The binder covers a largely nonpolar surface of an ester cyclase from a Chloroflexota bacterium, where helices and loops present methionine, phenylalanine, alanine and glycine alongside a few polar residues.

The target sequence is: MAITSAEMKLRQSREATIREHIDAENHHDPDRAVATFSSYQASYDVPSMGEAGQPADANAVRAMWVGIITAFPDIHIEPGPLYHGDNHVFMEVQMTGTQQADFAGIPATGRSFDARVACLYEFEEDQLVCERVYFDFAGIMRQLGVLPM

The binder is a nanobody with this starting sequence: QVQLVESGGGLVQAGDSLRLSCAASGRTSGLSISGWFRQALGKEREFVAVILLFLDITYYTDSVKGRFTISRDNAKNTVYLQMNSLKPEDTAVYYCARRFPFDAGSVSSPESYDYWGQGTQVTVSS

Structure prediction before any mutation:
């Protein structure tokens, strides 16, 4: 399949947005991370967390990340290859962190997790509008000692 | 815009059971931590039980462990407190509360909850 020059530029713009987004997350800078979303829509969809994983505006997305970095002050996201679709970019990442404060009502455990996470970045043209995140949340909770093995 | 309504309180004898219900309505999206608190006459409001709705993880105050069970019915947006082997010291007004999971504060602290019901009286006679 031949990729047009316009499509290559679109892919490059989307990749630049995703790399900035992840760099902001790894620098624990929620304002920078939120700024990578479009001005008209910033949202996450994390099905494993139910309604708690569905912030639907910039303030809610920011608050979710503040909670994450507070609870896991060493959280790190190791990016993988990017796979382009028509209006999505897919990437698997390796995510690690140590829980040193309460998270989502779960008291601090002092334990670490290491999880593979699938990220689907939803775009309208070159504008990031939603990040969908898929992982084994129960598995993370088992690593943290919250759920039995 | 969020409304929590407790029901199921009443007067019972020691050893009896009661089931409290907390029906939630309005914009409850994201209010995924649901707790029960109680306040006896002349005392401060104290933690009883909490359920983290996204994984059904539960915590209880020590004095009710093994006797009380918190649970939920997703279809009805309702959280329950099953209270077995009731004692006179369980006499209190019982309040349900909800909060967002990422807000600060312990789930056992009343100050960390934003939305409260009006309360339902439970009286346990000896």
């Amino acid at each position: 399949m031949a990729i047009t020059s316009a499509e290559m530029k679109l892919r490059q713009s989307r990749e630049a947005t995703i790399r900035e987004h992840i760099d902001a997350e790894n620098h624990h800078d929620p304002d920078r991370a939120v700024a990578t979303f479009s001005s008209y829509q910033a949202s996450y969809d994390v099905p494993s967390m139910g309604e708690a994983g569905q912030p639907a505006d910039a303030n809610a997305v920011r608050a979710m990340w503040v909670g994450i970095i507070t609870a896991f002050p060493d959280i790190h996201i190791e990016p993988g290859p990017l796979y382009h679709g028509d209006n999505h970019v897919f990437m698997e990442v390796q995510m690690t962190g140590t829980q040193q404060a309460d998270f989502a009502g779960i008291p601090a455990t002092g334990r670490s997790f290491d999880a593979r996470v699938a990220c689907l970045y939803e775009f309208e043209e070159d504008q990031l509008v939603c990040e969908r995140v898929y992982f084994d949340f129960a598995g993370i909770m088992r690593q943290l000692g919250v759920l039995p093995m | 815009q969020v409304q929590l309504v407790e029901s199921g309180g009443g007067l019972v004898q020691a050893g009896d059971s009661l089931r409290l219900s907390c029906a939630a309505s309005g914009r409850t999206s994201g209010l995924s931590i649901s707790g029960w608190f109680r306040q006896a006459l002349g005392k401060e409001r104290e933690f009883v039980a909490v359920i983290l709705l996204f994984l059904d993880i539960t915590y209880y105050t020590d004095s009710v462990k093994g006797r009380f069970t918190i649970s939920r019915d997703n279809a009805k947006n309702t959280v329950y407190l099953q209270m077995n082997s009731l004692k006179p010291e369980d006499t209190a007004v019982y309040y349900c509360a909800r909060r967002f999971p990422f807000d600060a504060g312990s789930v056992s602290s009343p100050e960390s909850y934003d939305y409260w019901g009006q309360g339902t009286q439970v009286t346990v006679s000896s």

All structures and binding outcomes here are computed rather than measured. Numbering runs sequentially along each chain, and residues belong to the binder unless assigned to the target. CDR1, CDR2 and CDR3 are the nanobody's binding loops.

## Candidate 1

This candidate has glycine in place of Ser32 in CDR1 and, in CDR3, alanine in place of Pro101 and threonine in place of Val107. Ser32 grazes target Ala52, Pro101 rests on target Ala52 and Ala104 with a backbone hydrogen bond to the latter, and Val107 lies against target Gly105. Upon these edits, the complex is predicted to form more readily, and all are kept. The new residues touch only lightly, but Thr28 and Gly30 gain hydrogen bonds to target Glu51, which may explain the improvement.

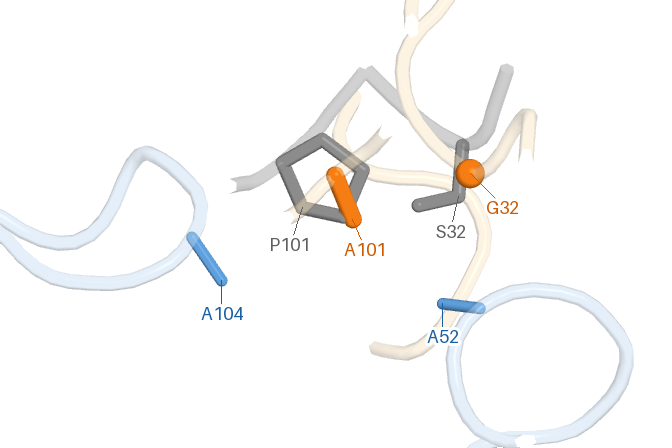
Alanine in place of Pro101 and glycine in place of Ser32 near target Ala52 and Ala104, with old side chains gray, new ones orange and target residues blue. Only one of the repeated predictions is pictured each time, with dashes for its possible hydrogen bonds; some don't hold up in repeat predictions, and the text doesn't count them.

## Candidate 2

The edits are isoleucine in place of Leu52, leucine in place of Phe54 and histidine in place of Arg98. In CDR2, Leu52 meets target Gly105, and Phe54 sits among target Met49, Ala52, Ala104 and Phe137. Arg98 in CDR3 forms a salt bridge with target Glu51. This binder is expected to bind far less avidly than the best design so far and is dropped. It has no reliable placement, perhaps through loss of the ring or the charge pair.

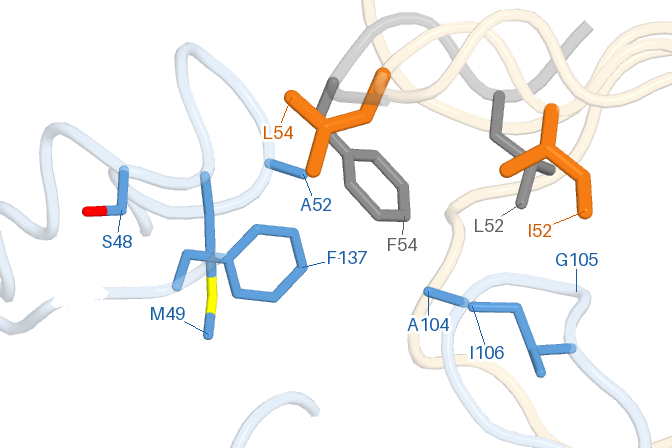
Leucine in place of Phe54 and isoleucine in place of Leu52, near target Met49, Gly105 and Phe137.

## Candidate 3

Methionine stands in place of both Leu52 and Phe54, which cover that same nonpolar patch. For this pair, predicted binding is much lower, and neither is kept. The pose is uncertain, but flexible chains plausibly fill the patch less well.

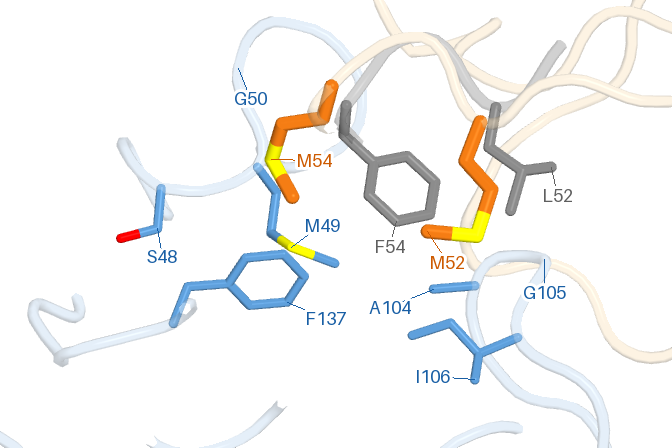
Methionine in place of Leu52 and Phe54, near target Met49, Gly105 and Phe137.

## Candidate 4

Methionine goes in place of Ser34, a CDR1 residue without lasting contact, and proline in place of Ala101, which brushes target Ala52, Ala104 and Gly105. The computed verdict is a large loss, and both are discarded. No dependable complex emerges. Since the starting design accommodates Pro101, the bulkier Met34 is suspect, though it is not tested alone.

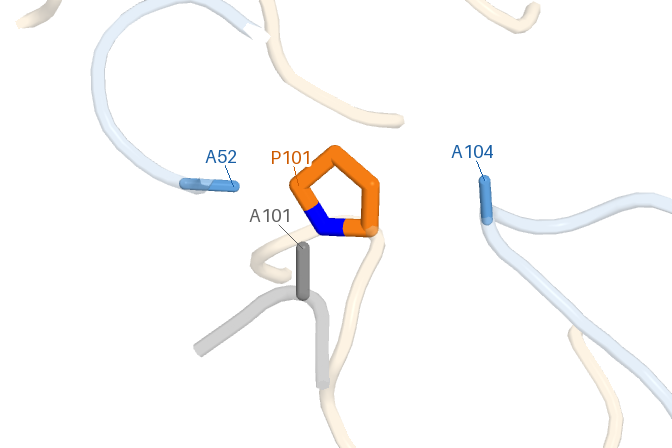
Proline in place of Ala101, beside target Ala52 and Ala104.

## Candidate 5

CDR3 receives glycine in place of Phe100, proline in place of Ala101 and valine in place of Thr107. Phe100 has no stable contact here, and the others touch lightly around target Gly105. As modeled, the combination appears to impair binding and is set aside. Pro101 and Val107 pack more closely, but Thr28 loses its bond to target Glu51, and glycine may loosen the loop.

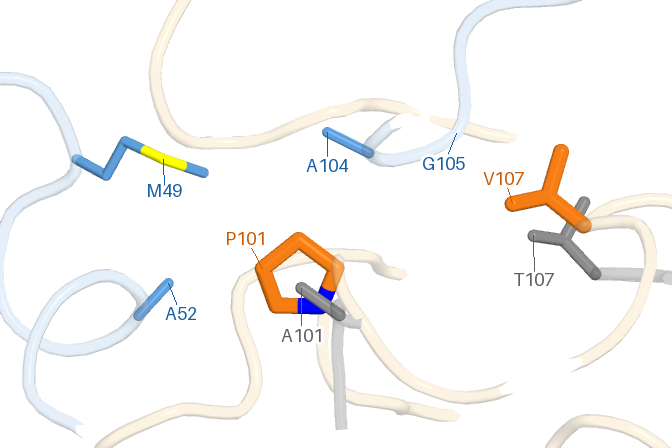
Proline in place of Ala101 and valine in place of Thr107, near target Met49, Ala52, Ala104 and Gly105.

## Candidate 6

The edits are arginine in place of Ser29, glutamate in place of Leu55 and aspartate in place of Ser109. Ser29 skims target Glu51, Gln54 and Ala56, Leu55 contacts target Phe137 and Met141, and Ser109 has no lasting partner. Predicted binding after these edits is better than that of the best design so far, and they carry forward. Arg29 lies along target Gln54, Glu55 retains target Phe137 only, and Phe102 gains target Gly53 and Pro55. Arginine's reach may help, as may a new backbone bond from Ala101 to target Ala104.

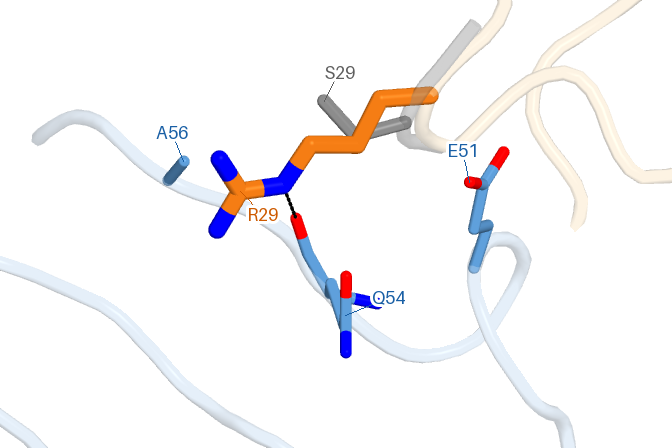
Arginine in place of Ser29, near target Glu51, Gln54 and Ala56.

## Candidate 7

Leucine goes in place of both Glu55, which rests on target Phe137, and Asp103, which grazes target Ala63. Upon these edits, the modeled complex forms more readily, and both stay. Leu55 keeps that contact, while Leu103 packs against target Ala63 and forms a backbone hydrogen bond with target Ala104. Thr28 regains its bond to target Glu51. Removing charges from nonpolar surroundings probably helps, although neither edit is isolated.

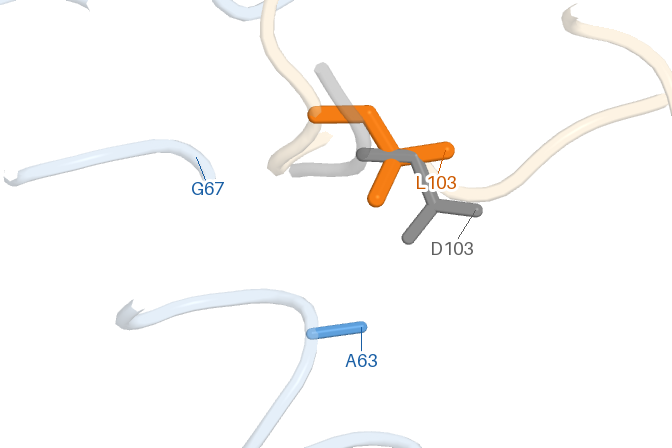
Leucine in place of Asp103, near target Ala63 and Gly67.

## Candidate 8

This candidate has tyrosine in place of Arg29, which contacts target Glu51 and hydrogen-bonds to target Gln54, and phenylalanine in place of Leu103, which adjoins target Ala63. It is predicted to bind far less avidly than the best design so far and is rejected. Without a trustworthy pose, losing the arginine cannot be separated from a poor fit of either ring.

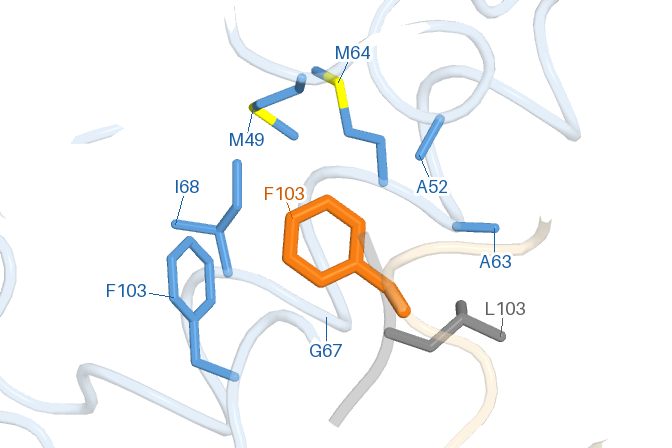
Phenylalanine in place of Leu103, with target Met49, Ala63 and Met64.

## Candidate 9

The sole edit is tyrosine in place of Leu103, the neighbor of target Ala63. For this edit, computed binding is higher, and it is retained. Tyr103 keeps the backbone bond to target Ala104 but gives up the packing, so the contacts do not explain the gain.

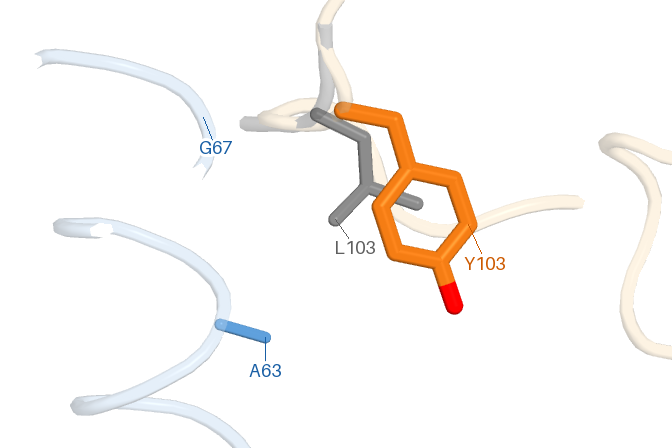
Tyrosine in place of Leu103, near target Ala63 and Gly67.

## Candidate 10

CDR3 takes arginine in place of Tyr103, valine in place of Ala104 and leucine in place of Gly105. Tyr103 and Gly105 make backbone bonds to target Ala104 and Asp102 respectively, and binder Ala104 fits against target Gly67 and Thr70. The predicted verdict is a heavy loss, and the edits are abandoned. Both bonds vanish and Val104 holds only target Thr70, suggesting that added bulk displaces the loop.

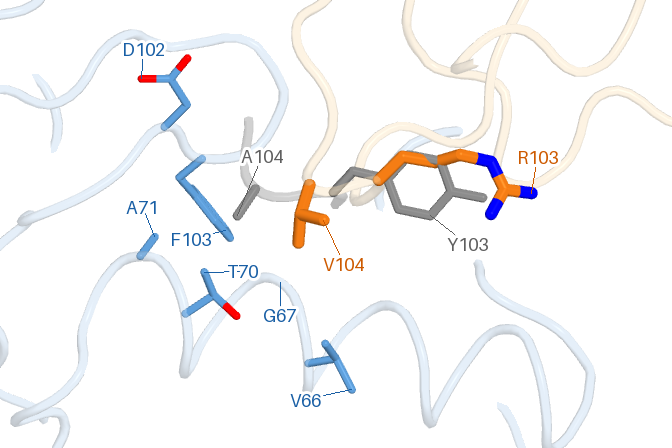
Valine in place of Ala104 and arginine in place of Tyr103, near target Gly67, Thr70 and Asp102.

## Candidate 11

Alanine goes in place of Gly105, whose backbone bonds to target Asp102, and lysine in place of Ser106, which grazes the same residue. In the model, this pair appears to enhance binding, and it is adopted. Both new residues merely brush target Asp102. Lysine may offer longer-range attraction to the acid, but no salt bridge appears.

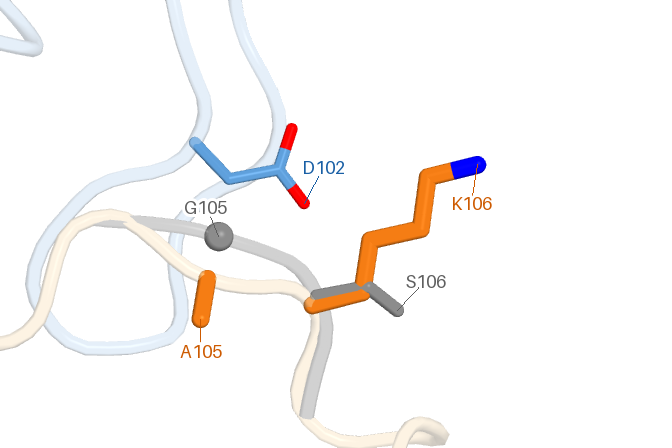
Alanine in place of Gly105 and lysine in place of Ser106, beside target Asp102.

## Candidate 12

CDR2 receives alanine in place of Phe54, which spans target Met49, Ala52, Ala104 and Phe137, and valine in place of Leu55, which also meets target Phe137. Predicted binding is far worse than that of the best design so far, which stands. Val55 preserves its contact, whereas Ala54 reaches only target Met49, making the missing ring the likelier cause.

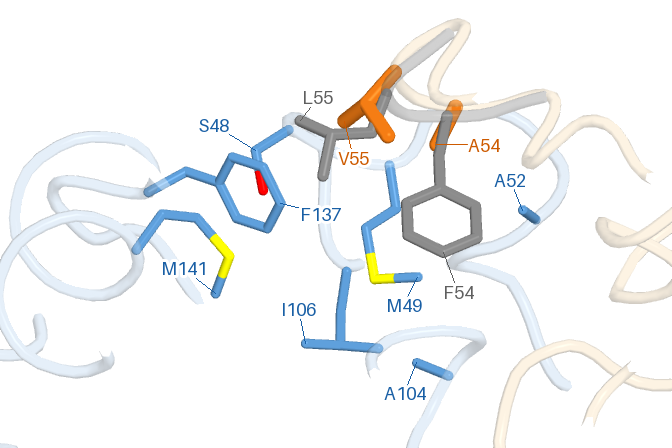
Alanine in place of Phe54 and valine in place of Leu55, near target Met49, Phe137 and Met141.

## Candidate 13

The edits are tryptophan in place of Tyr59, leucine in place of Phe100 and valine in place of Thr107. Tyr59 in CDR2 bonds to the backbone of target Gly105, where Thr107 also rests, and Phe100 now covers target Pro55, Ala60, Ala63 and Met64. For this set, modeled binding is much lower, and nothing is kept. Val107 holds its contact, but Trp59 trades the bond for packing against target Pro107, and Leu100 retains only target Ala60. Either loss could contribute.

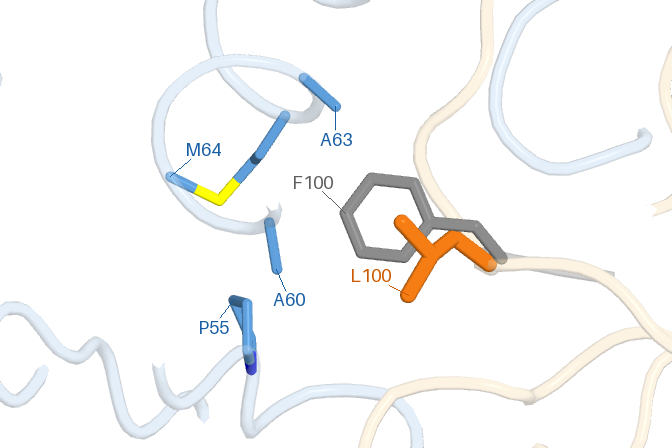
Leucine in place of Phe100, near target Pro55, Ala60, Ala63 and Met64.

## Candidate 14

Phenylalanine stands in place of Gly32, which skims target Ala52, and tryptophan in place of Tyr103, whose backbone bonds to target Ala104. The computed verdict is a steep loss, and both are dropped. The binder cannot be placed with confidence, so crowding by the larger side chains remains a conjecture.

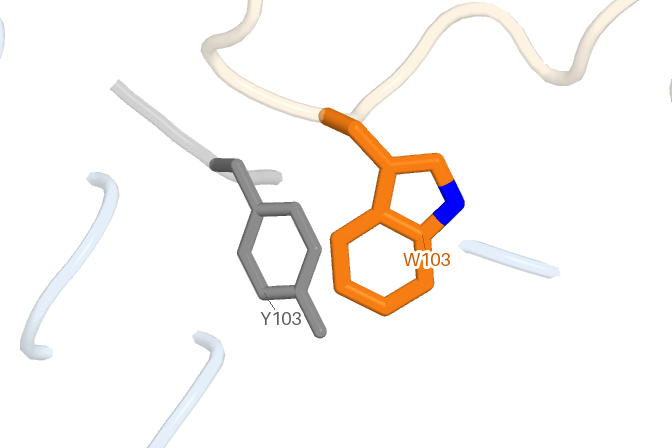
Tryptophan in place of Tyr103, with no target residue near enough to draw.

## Candidate 15

CDR3 takes tryptophan in place of Arg99, which brushes target Gly105, and valine in place of Ala104, which abuts target Gly67 and Thr70. As modeled, the pair appears to impair binding severely and is not kept. No reliable pose results. Valine may fit poorly against the target helix, though it again arrives with another edit.

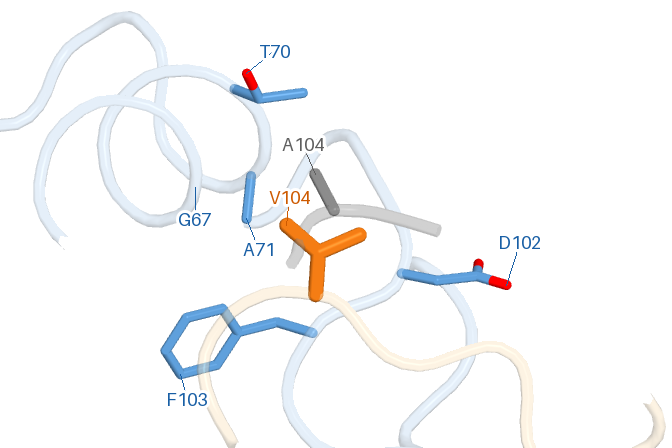
Valine in place of Ala104, near target Gly67, Thr70 and Ala71.

## Candidate 16

Phenylalanine goes in place of Leu52 and valine in place of Tyr59, the CDR2 residues that meet target Gly105. Binding is expected to be far worse than that of the best design so far, and both are discarded. The pose is unresolved, but valine cannot supply tyrosine's hydrogen bond, and phenylalanine may crowd the target loop.

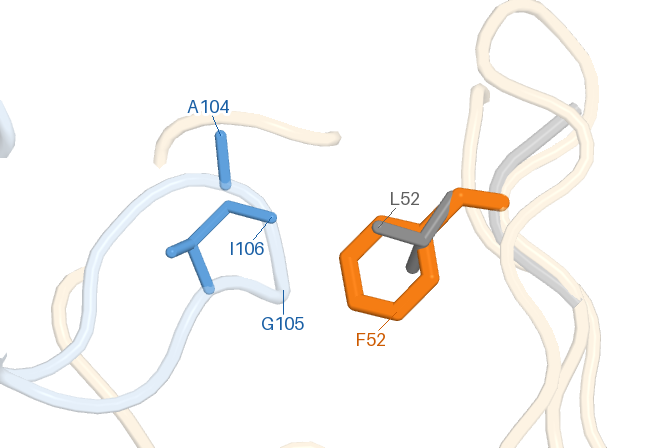
Phenylalanine in place of Leu52, laid onto the earlier design's pose beside target Ala104, Gly105 and Ile106.

## Candidate 17

The single edit is arginine in place of Ala104, which sits against target Gly67 and Thr70. This binder is predicted to bind far less avidly than the best design so far and is rejected. It finds no convincing pose, probably because a long, charged chain cannot occupy a space suited to a methyl group.

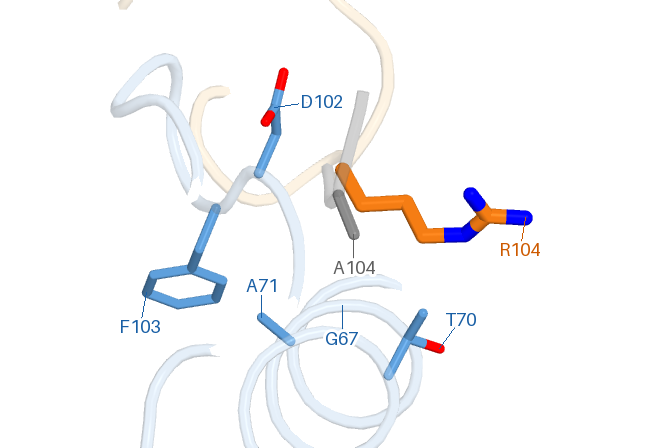
Arginine in place of Ala104, near target Gly67, Thr70 and Ala71.

## What the predictions favor

Candidate 11 is the overall best and is predicted to bind far better than the start, with a confidently modeled interface. Its sequence is: QVQLVESGGGLVQAGDSLRLSCAASGRTRGLGISGWFRQALGKEREFVAVILLFLDITYYTDSVKGRFTISRDNAKNTVYLQMNSLKPEDTAVYYCARRFAFYAAKTSDPESYDYWGQGTQVTVSS

It differs from the start by Arg29, Gly32, Ala101, Tyr103, Ala105, Lys106, Thr107 and Asp109.

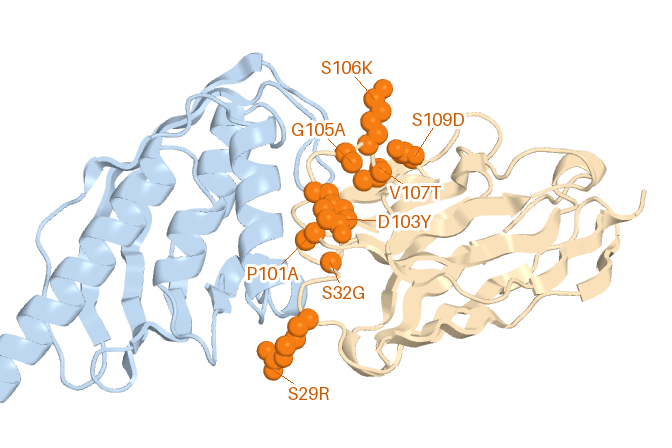
The final complex, with the target pale blue, the binder pale orange and side chains that differ from the start as orange spheres.

The predictions favor aromatic rings over the target's nonpolar center: Phe54 against target Met49 and Phe137, Phe100 against target Pro55, Ala60 and Met64, and Phe102 against target Met49, Met64 and Phe103. Leu52 and Leu55 extend this packing. Polar contacts surround it, with Thr28, Arg29 and the Gly30 backbone engaging target Glu51 and Gln54, and Tyr59 bonding to the backbone of target Gly105.

Single edits give the firmest guidance, favoring tyrosine over leucine at binder position 103 and small alanine over arginine at 104. Combined edits suggest, less directly, avoiding the removal of the rings at binder positions 54 and 100, the loss of Arg29, Tyr59 or Arg98, and added bulk at 32, 34, 52 or 104.